# Designing a minibinder for methylated-DNA--protein-cysteine methyltransferase

Target, methylated-DNA--protein-cysteine methyltransferase: MVLYKQIYHSPLGDLSLVANNQGLIGVWFLNQKYFEQGLEGETVIEQANTILDQAKQWLDTYFAGENPNMVKFPLNPRGTAFQKRVWQALSEIPWGQTRAYGDIAQKINCPSARAIGGSVSRNPLSIIIPCHRVLGAAGQMTGYAAGIDKKMWLLEHEGFKVDK

Starting binder: DREERRRRKRVFERFLDRLKDIDDALYDKIVELFVNNPDLLGEAMGGYSEEDFDKMSDEELAAYARRLLQ

Modelled complex:
Amino acid sequence: MVLYKQIYHSPLGDLSLVANNQGLIGVWFLNQKYFEQGLEGETVIEQANTILDQAKQWLDTYFAGENPNMVKFPLNPRGTAFQKRVWQALSEIPWGQTRAYGDIAQKINCPSARAIGGSVSRNPLSIIIPCHRVLGAAGQMTGYAAGIDKKMWLLEHEGFKVDK
Amino acid sequence: DREERRRRKRVFERFLDRLKDIDDALYDKIVELFVNNPDLLGEAMGGYSEEDFDKMSDEELAAYARRLLQ
Repeated sequence: MVLYKQIYHSPLGDLSLVANNQGLIGVWFLNQKYFEQGLEGETVIEQANTILDQAKQWLDTYFAGENPNMVKFPLNPRGTAFQKRVWQALSEIPWGQTRAYGDIAQKINCPSARAIGGSVSRNPLSIIIPCHRVLGAAGQMTGYAAGIDKKMWLLEHEGFKVDK
Repeated sequence: DREERRRRKRVFERFLDRLKDIDDALYDKIVELFVNNPDLLGEAMGGYSEEDFDKMSDEELAAYARRLLQ
């Protein structure tokens, strides 16, 4: 199966965008933790496709300061069934809002907020699946695969006030 | 009873914390096993303390994780 890859230049640095013909597989900041995880041994071509073009348009709207709202192209993130449940719950967090890890755990009936953390950090679709919108129980700016500075920027970009 | 369930949860979470730094694939599989079989893993943790997992080598932890997945 062939994967298509292009680099998107953002205000926060370059993003690796990866898709096949069935959906968007990844959006990764260069040098983030878990960069391109799961693509080992895949054939990757540096070429656009319709899905990558749609993802770039979504990111253009996002970085222009507008809420792009619903993703209107297929997403195909790779992961375990549990990881996908977590990522689906993250996708429901509205622009400019946040949730605690415990809120996500409760929403998916997971008895441990600690078990959520690994799934949140492995989110393969940065920004589009908004793991930057998850905070600690007291509002702590804990962990982001691309670094806390980028997490803060994304939240402030969305109008969330970070100093609480 | 409730204290024992909380103790087993803390023991499991210490196991997860250790495994997270060792092997991403094993960590993910253990999390899947937990969410699908919380009582089974709680029972397994009853024989351990947090200190037990602190003392295990990386190789011992990975081997234990693989046995749980068996």

All structures and binding effects described here come from computation, not from measurement.

## Around the target's N109–S112 loop

The starting binder has no reliable modelled position on the target, so its contacts are unknown. What follows from E13→D in its first helix, Y27→H in its second, P38→R in its third and L61→V in its fifth?

Result: The modelled interface improves, and this variant becomes the baseline. D13 hydrogen-bonds to target S112 and lies against R114, H27 rests on target A115, and R38 hydrogen-bonds to target N109 while leaning on P111. V61 makes no lasting contact. No substitution can be credited individually.

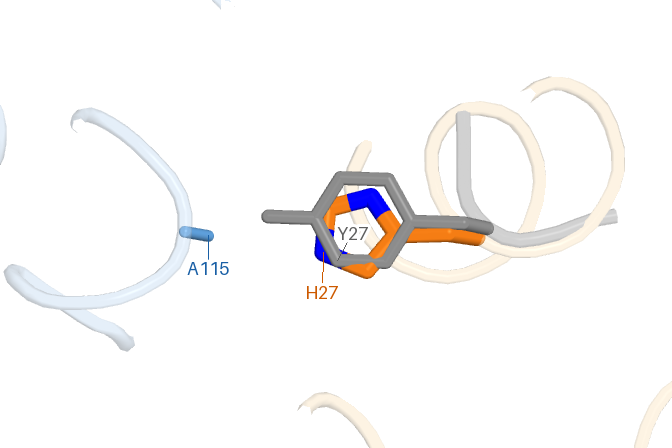
Y27→H near target A115, with the old binder overlaid on the new pose; close-ups show old side chains in gray, new ones in orange and target residues in blue. Here and below, any dashes link polar atoms that lie close in one sampled model; the discussion ignores those that don't recur across predictions.

Binder R38 touches target N109 and P111. What does R38→S do?

Result: The variant is expected to be a weaker binder, and its placement becomes uncertain. Serine can form hydrogen bonds, but is probably too short to reach N109 and cover P111. R38 stays.

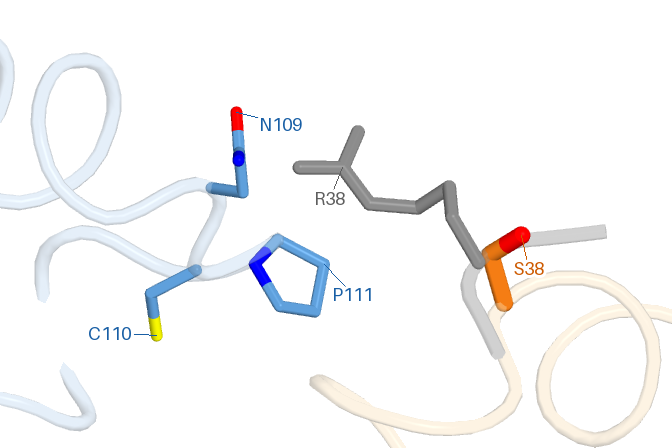
R38→S with target N109, C110 and P111.

V35, in the binder's second helix, sits against target R85, N109 and C110, and its backbone hydrogen-bonds to N109. How does V35→I compare?

Result: The predicted gain is large, and I35 joins the baseline. It keeps valine's contacts and also reaches target F82, while binder E32 now lies against R85 and N36 hydrogen-bonds to it. Isoleucine's extra carbon probably fills nonpolar space beside the F82 ring and helps seat the helix.

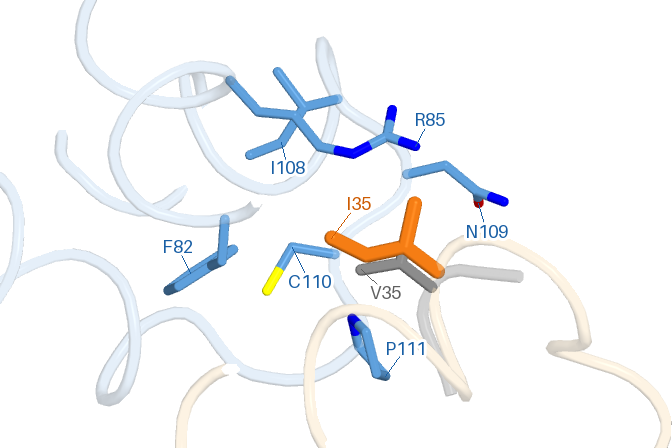
V35→I among target F82, R85 and I108 through P111.

Binder H27 touches target A115, D28 hydrogen-bonds to T80 and rests against T80 and F82, F34 grazes N109 and P111, and R38 bonds to N109 beside P111. What happens with H27→Q, D28→Y, F34→L and R38→S together?

Result: The modelled interface deteriorates sharply, leaving no dependable pose. R38→S is already unfavorable alone, and tyrosine may be too bulky beside T80, but each substitution's share is unknown. None is kept.

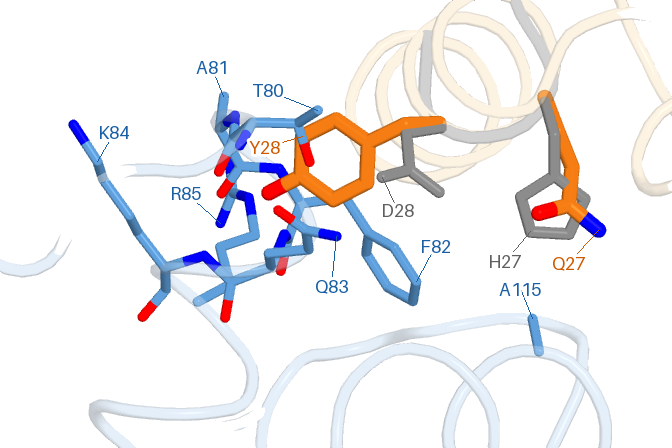
D28→Y and H27→Q, overlaid on the baseline's pose, near target T80 through R85 and A115.

Binder L16 brushes target S112 and A115, V31 nestles against F82 and A115, and F34 and R38 face N109 and P111. What is the effect of L16→F, V31→R, F34→Y and R38→K?

Result: This combination is predicted to be very harmful, and the binder cannot be placed with confidence. A long, charged arginine on the nonpolar F82–A115 surface is a plausible cause, though the other substitutions may contribute. The baseline stands.

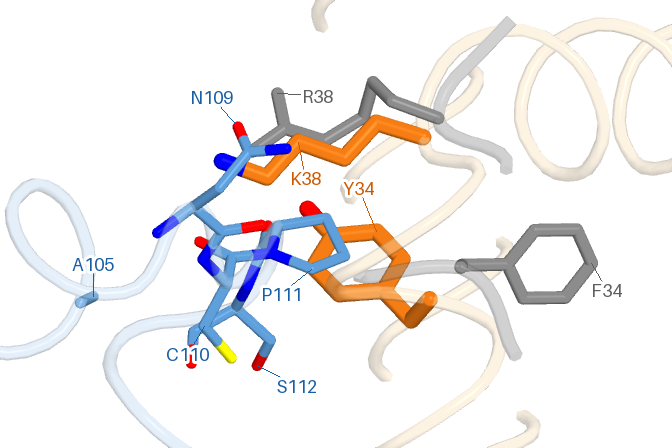
R38→K and F34→Y, overlaid on the baseline's pose, near target A105 and N109 through S112.

## The binder's N-terminus and second helix

D1, in a loop at the binder's N-terminus, has no persistent contact with the target. Does D1→S matter?

Result: It is predicted to be harmless but brings no clear benefit, so it is not carried forward. Serine also stays clear of the target, which probably explains why losing the charge matters little.

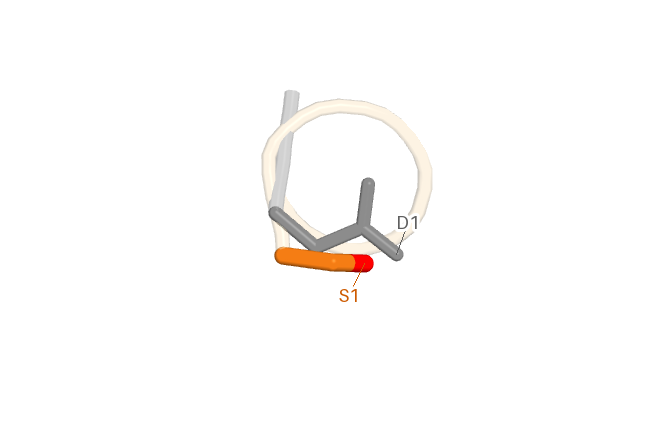
D1→S, with no target residue close enough to draw.

D24, in the binder's second helix, forms a salt bridge with target R122. How does D24→M fare?

Result: The two designs are about level by the score, and D24 stays. Methionine lies against target G118 and R122, while the hydrogen bond from binder N36 to target R85 disappears. The new packing may offset the lost polar contacts, or the salt bridge may contribute little.

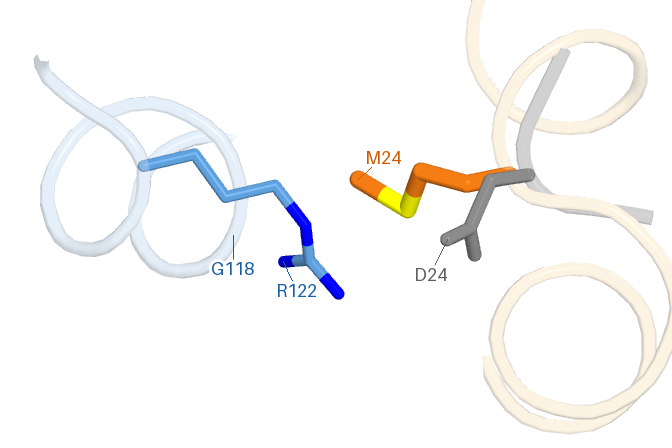
D24→M beside target G118 and R122.

Binder D24 pairs with target R122, I35 fits among F82, R85, N109 and C110, N36 bonds to R85, and R38 engages N109 and P111. What comes of D24→G, I35→A, N36→R and R38→Y?

Result: There is a large predicted loss, with no trustworthy pose, and the baseline is unchanged. Alanine probably leaves a gap at position 35, glycine may loosen the helix, and R36 may repel target R85. This variant cannot separate those possibilities.

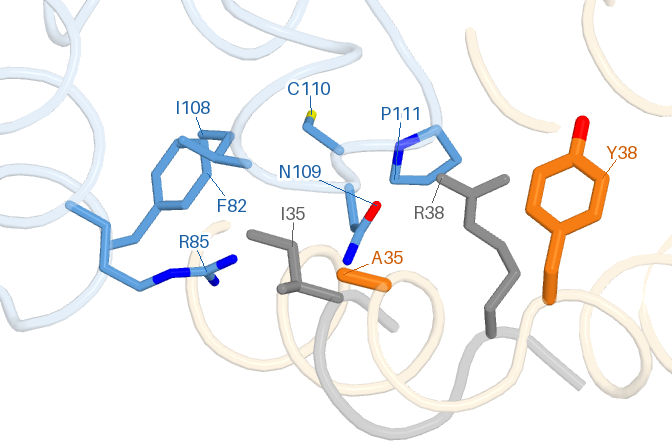
I35→A and R38→Y with target F82, R85 and I108 through P111.

Binder A25 follows D24 in the helix and has no regular partner on the target. What does A25→E change?

Result: Predicted binding is essentially unchanged, and alanine is retained. Glutamate finds no partner either. Both residues suit a helix, so this position probably accepts either.

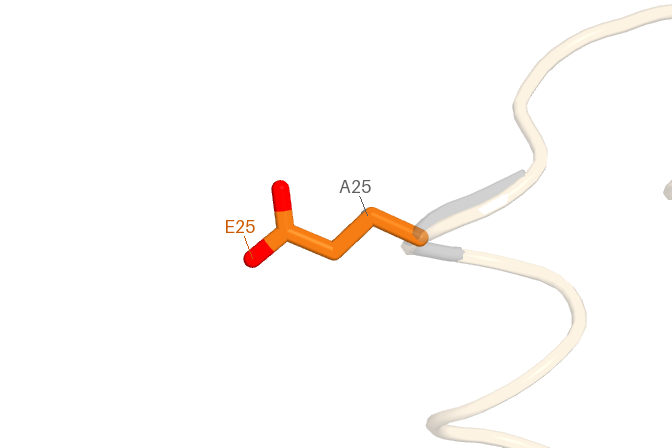
A25→E, with no target residue near enough to show.

Binder D28 meets target T80 and F82, while I35 meets F82, R85, N109 and C110. How does the design respond to D28→H with I35→A?

Result: It is expected to be a much weaker binder, and no convincing pose emerges. Histidine may not reproduce aspartate's bond to T80, and alanine is probably too small to reach F82. Either could be responsible, and neither is kept.

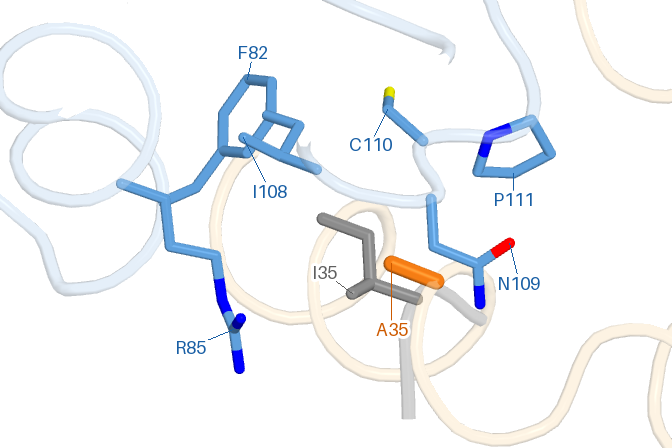
I35→A, overlaid on the baseline's pose, among target F82, R85 and I108 through P111.

Binder I30 lies in the same helix, without a sustained target contact. What does I30→V do?

Result: The substitution is predicted to be neutral and is not adopted. Valine also makes no lasting contact. The one-carbon difference that matters at position 35 seems unimportant here, probably because this side chain is outside the interface.

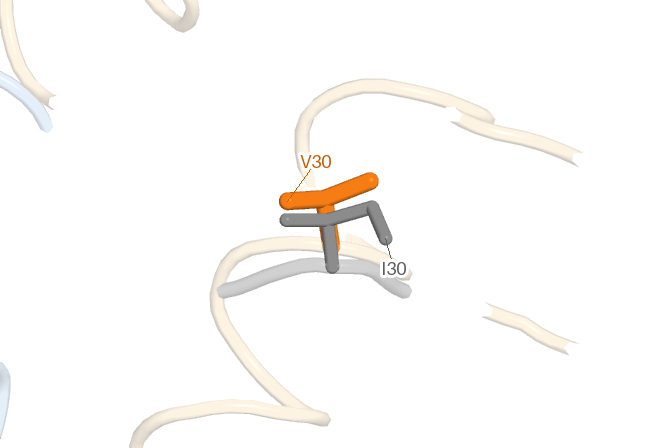
I30→V, with no target residue within drawing range.

## Facing the target's T80–R85 stretch

Binder I35 rests against target F82, R85, N109 and C110. How does I35→H alone compare?

Result: It is far inferior by the score, and the pose becomes unreliable. Histidine's flat, polar ring probably fits poorly where a branched hydrocarbon sits well. Together with the valine comparison, this suggests that both shape and nonpolar character matter. I35 remains.

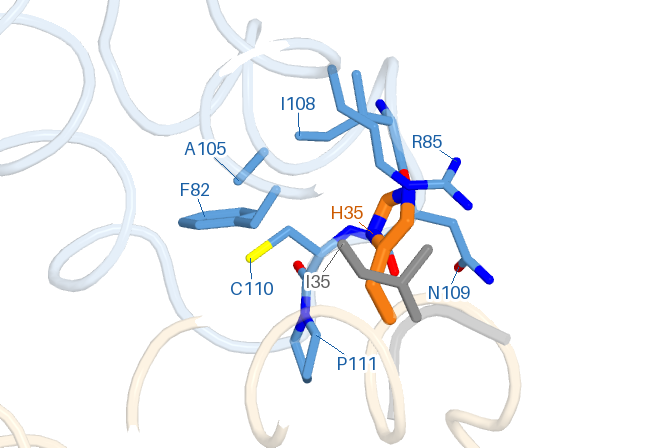
I35→H, overlaid on the baseline's pose, with target F82, R85, A105 and I108 through P111.

Binder D28 hydrogen-bonds to target T80 and touches both T80 and F82. What is the effect of D28→S?

Result: The predicted loss is large, and the binder has no well-defined placement, so D28 stays. T80 lies just before a target helix, where a carboxylate can accept hydrogen bonds and complement the helix's partially positive end. Serine, shorter and uncharged, probably cannot do that job.

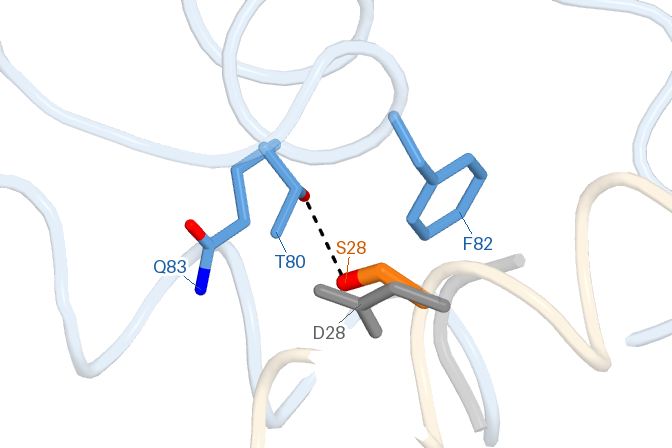
D28→S beside target T80, F82 and Q83.

Binder E32 lies against target A81 and R85 and forms a salt bridge with R85, to which binder N36 also hydrogen-bonds. What follows from E32→R with N36→H?

Result: The modelled interface deteriorates severely, with no credible pose, and both are discarded. Reversing the charge at position 32 probably turns attraction to R85 into repulsion. The N36 bond disappears in the D24→M variant without a net penalty, which points toward E32, but neither substitution is tested alone.

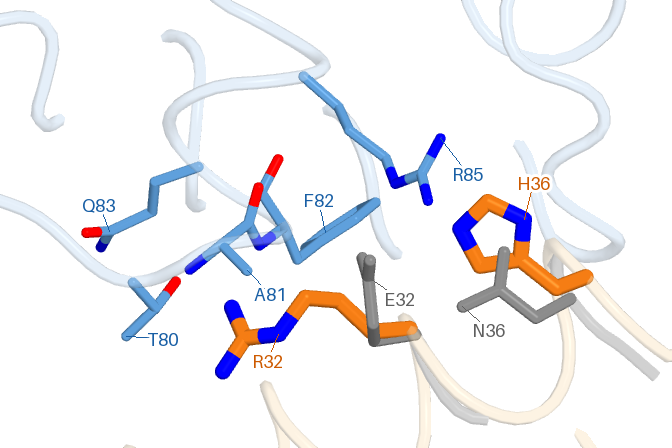
E32→R and N36→H, overlaid on the baseline's pose, near target T80 through Q83 and R85.

## The binder's surface and the target's N109–A115 stretch

Neither R8 in the binder's first helix nor K29 in its second keeps a contact with the target. What do R8→A and K29→E do together?

Result: The pair is predicted to be helpful, and both enter the baseline. Neither new residue touches the target consistently, so contacts do not explain the gain. A less positive binder might suit a site bearing R85, R114 and R122, although A25→E adds negative charge without benefit. Effects on the binder's own helices are also possible.

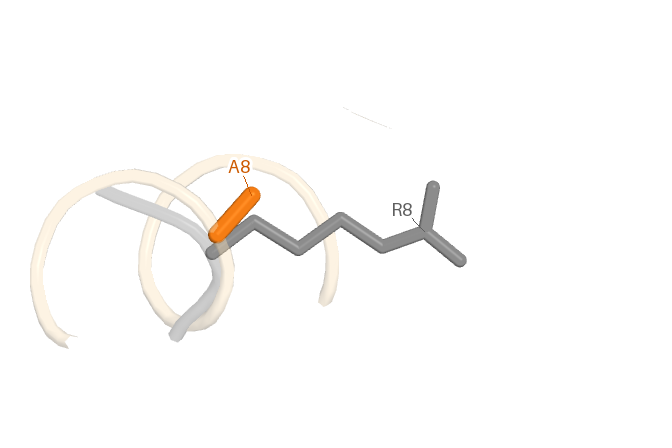
R8→A, with no target residue close enough to appear.

D13, in the binder's first helix, hydrogen-bonds to target S112 and lies against R114. How does D13→Y fare?

Result: The variant is expected to be a far weaker binder, so D13 is retained. Tyrosine touches S112 but loses the hydrogen bond and the R114 contact, and binder F12 loses its contact with S112. The bulky ring probably displaces this part of the helix, while also removing a negative charge near R114.

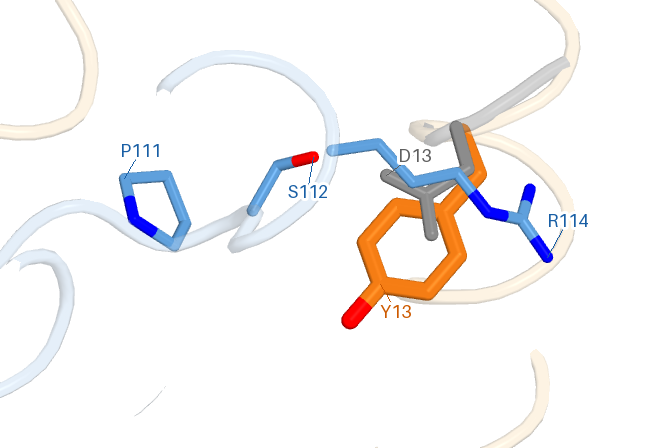
D13→Y with target P111, S112 and R114.

Binder R38 hydrogen-bonds to target N109, including its backbone, and lies along N109 and P111. What does R38→F do?

Result: It is inferior by the score, and R38 stays. Phenylalanine only skims N109, and the bond from the backbone of binder I35 to N109 is lost too. Serine is polar but short, and phenylalanine is large but cannot donate a side-chain hydrogen bond, so the position probably needs both reach and polarity.

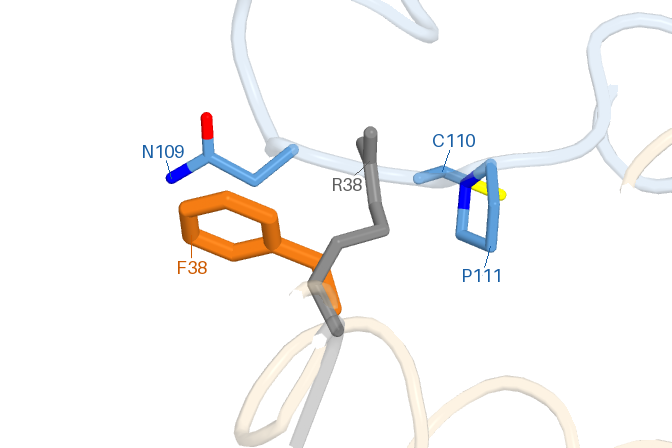
R38→F beside target N109, C110 and P111.

Binder D28 bonds to target T80 beside F82, and R38 bonds to N109 beside P111. What happens with D28→Q and R38→Q?

Result: A large predicted loss follows, the pose is uncertain, and neither is kept. Glutamine can hydrogen-bond, but it is uncharged, longer than aspartate and shorter than arginine. It may mismatch either site or both.

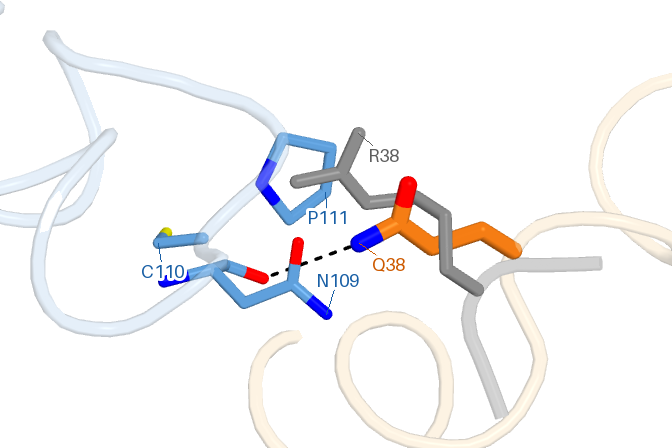
R38→Q near target N109, C110 and P111.

L16, in the binder's first helix, makes only light contact with target S112 and A115. How does L16→F perform on its own?

Result: It is predicted to be harmful, and leucine stays. Phenylalanine settles against target P111 and S112, so the contacts alone do not explain the loss. The rigid ring may crowd the loop or disturb the binder's own packing.

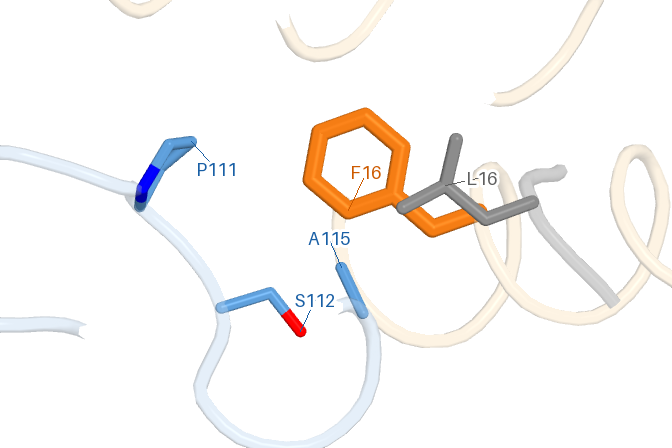
L16→F with target P111, S112 and A115.

## What the target asks of a binder

The best design carries R8→A, E13→D, Y27→H, K29→E, V35→I, P38→R and L61→V. It is expected to be a much stronger binder than the start, and its interface is modelled with confidence.

Final binder: DREERRRAKRVFDRFLDRLKDIDDALHDEIVELFINNRDLLGEAMGGYSEEDFDKMSDEEVAAYARRLLQ

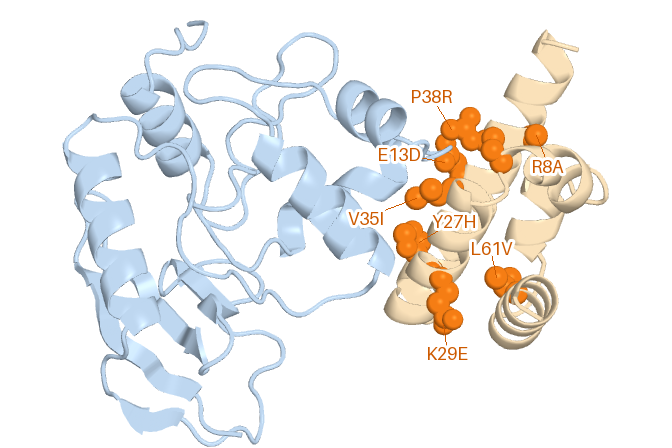
The final complex, with the target in pale blue, the binder in pale orange and side chains that differ from the start as orange spheres.

The predictions favor a small nonpolar center surrounded by well-matched polar residues. At the center, binder position 35 does best with isoleucine, which reaches target F82, while V31 covers F82 and A115. Around it, the strongest evidence supports a short acidic side chain at 28 for target T80, another at 13 for S112 and R114, and a long hydrogen-bond donor, arginine, at 38 for N109 and P111.

Binder E32 and N36 meet target R85, D17 forms a salt bridge with R114, and F12 lies against P111 and S112, although none is substituted alone. Position 24, facing target R122, accepts aspartate or methionine, and the substitutions at 1, 25 and 30 make little predicted difference.

The predictions argue against aromatic rings at binder positions 13, 16 and 38, histidine at 35, and serine at 28 or 38. Less certainly, because the evidence comes from combined substitutions, they also discourage alanine at 35 and positive charge at 31, 32 or 36, near target F82 and R85.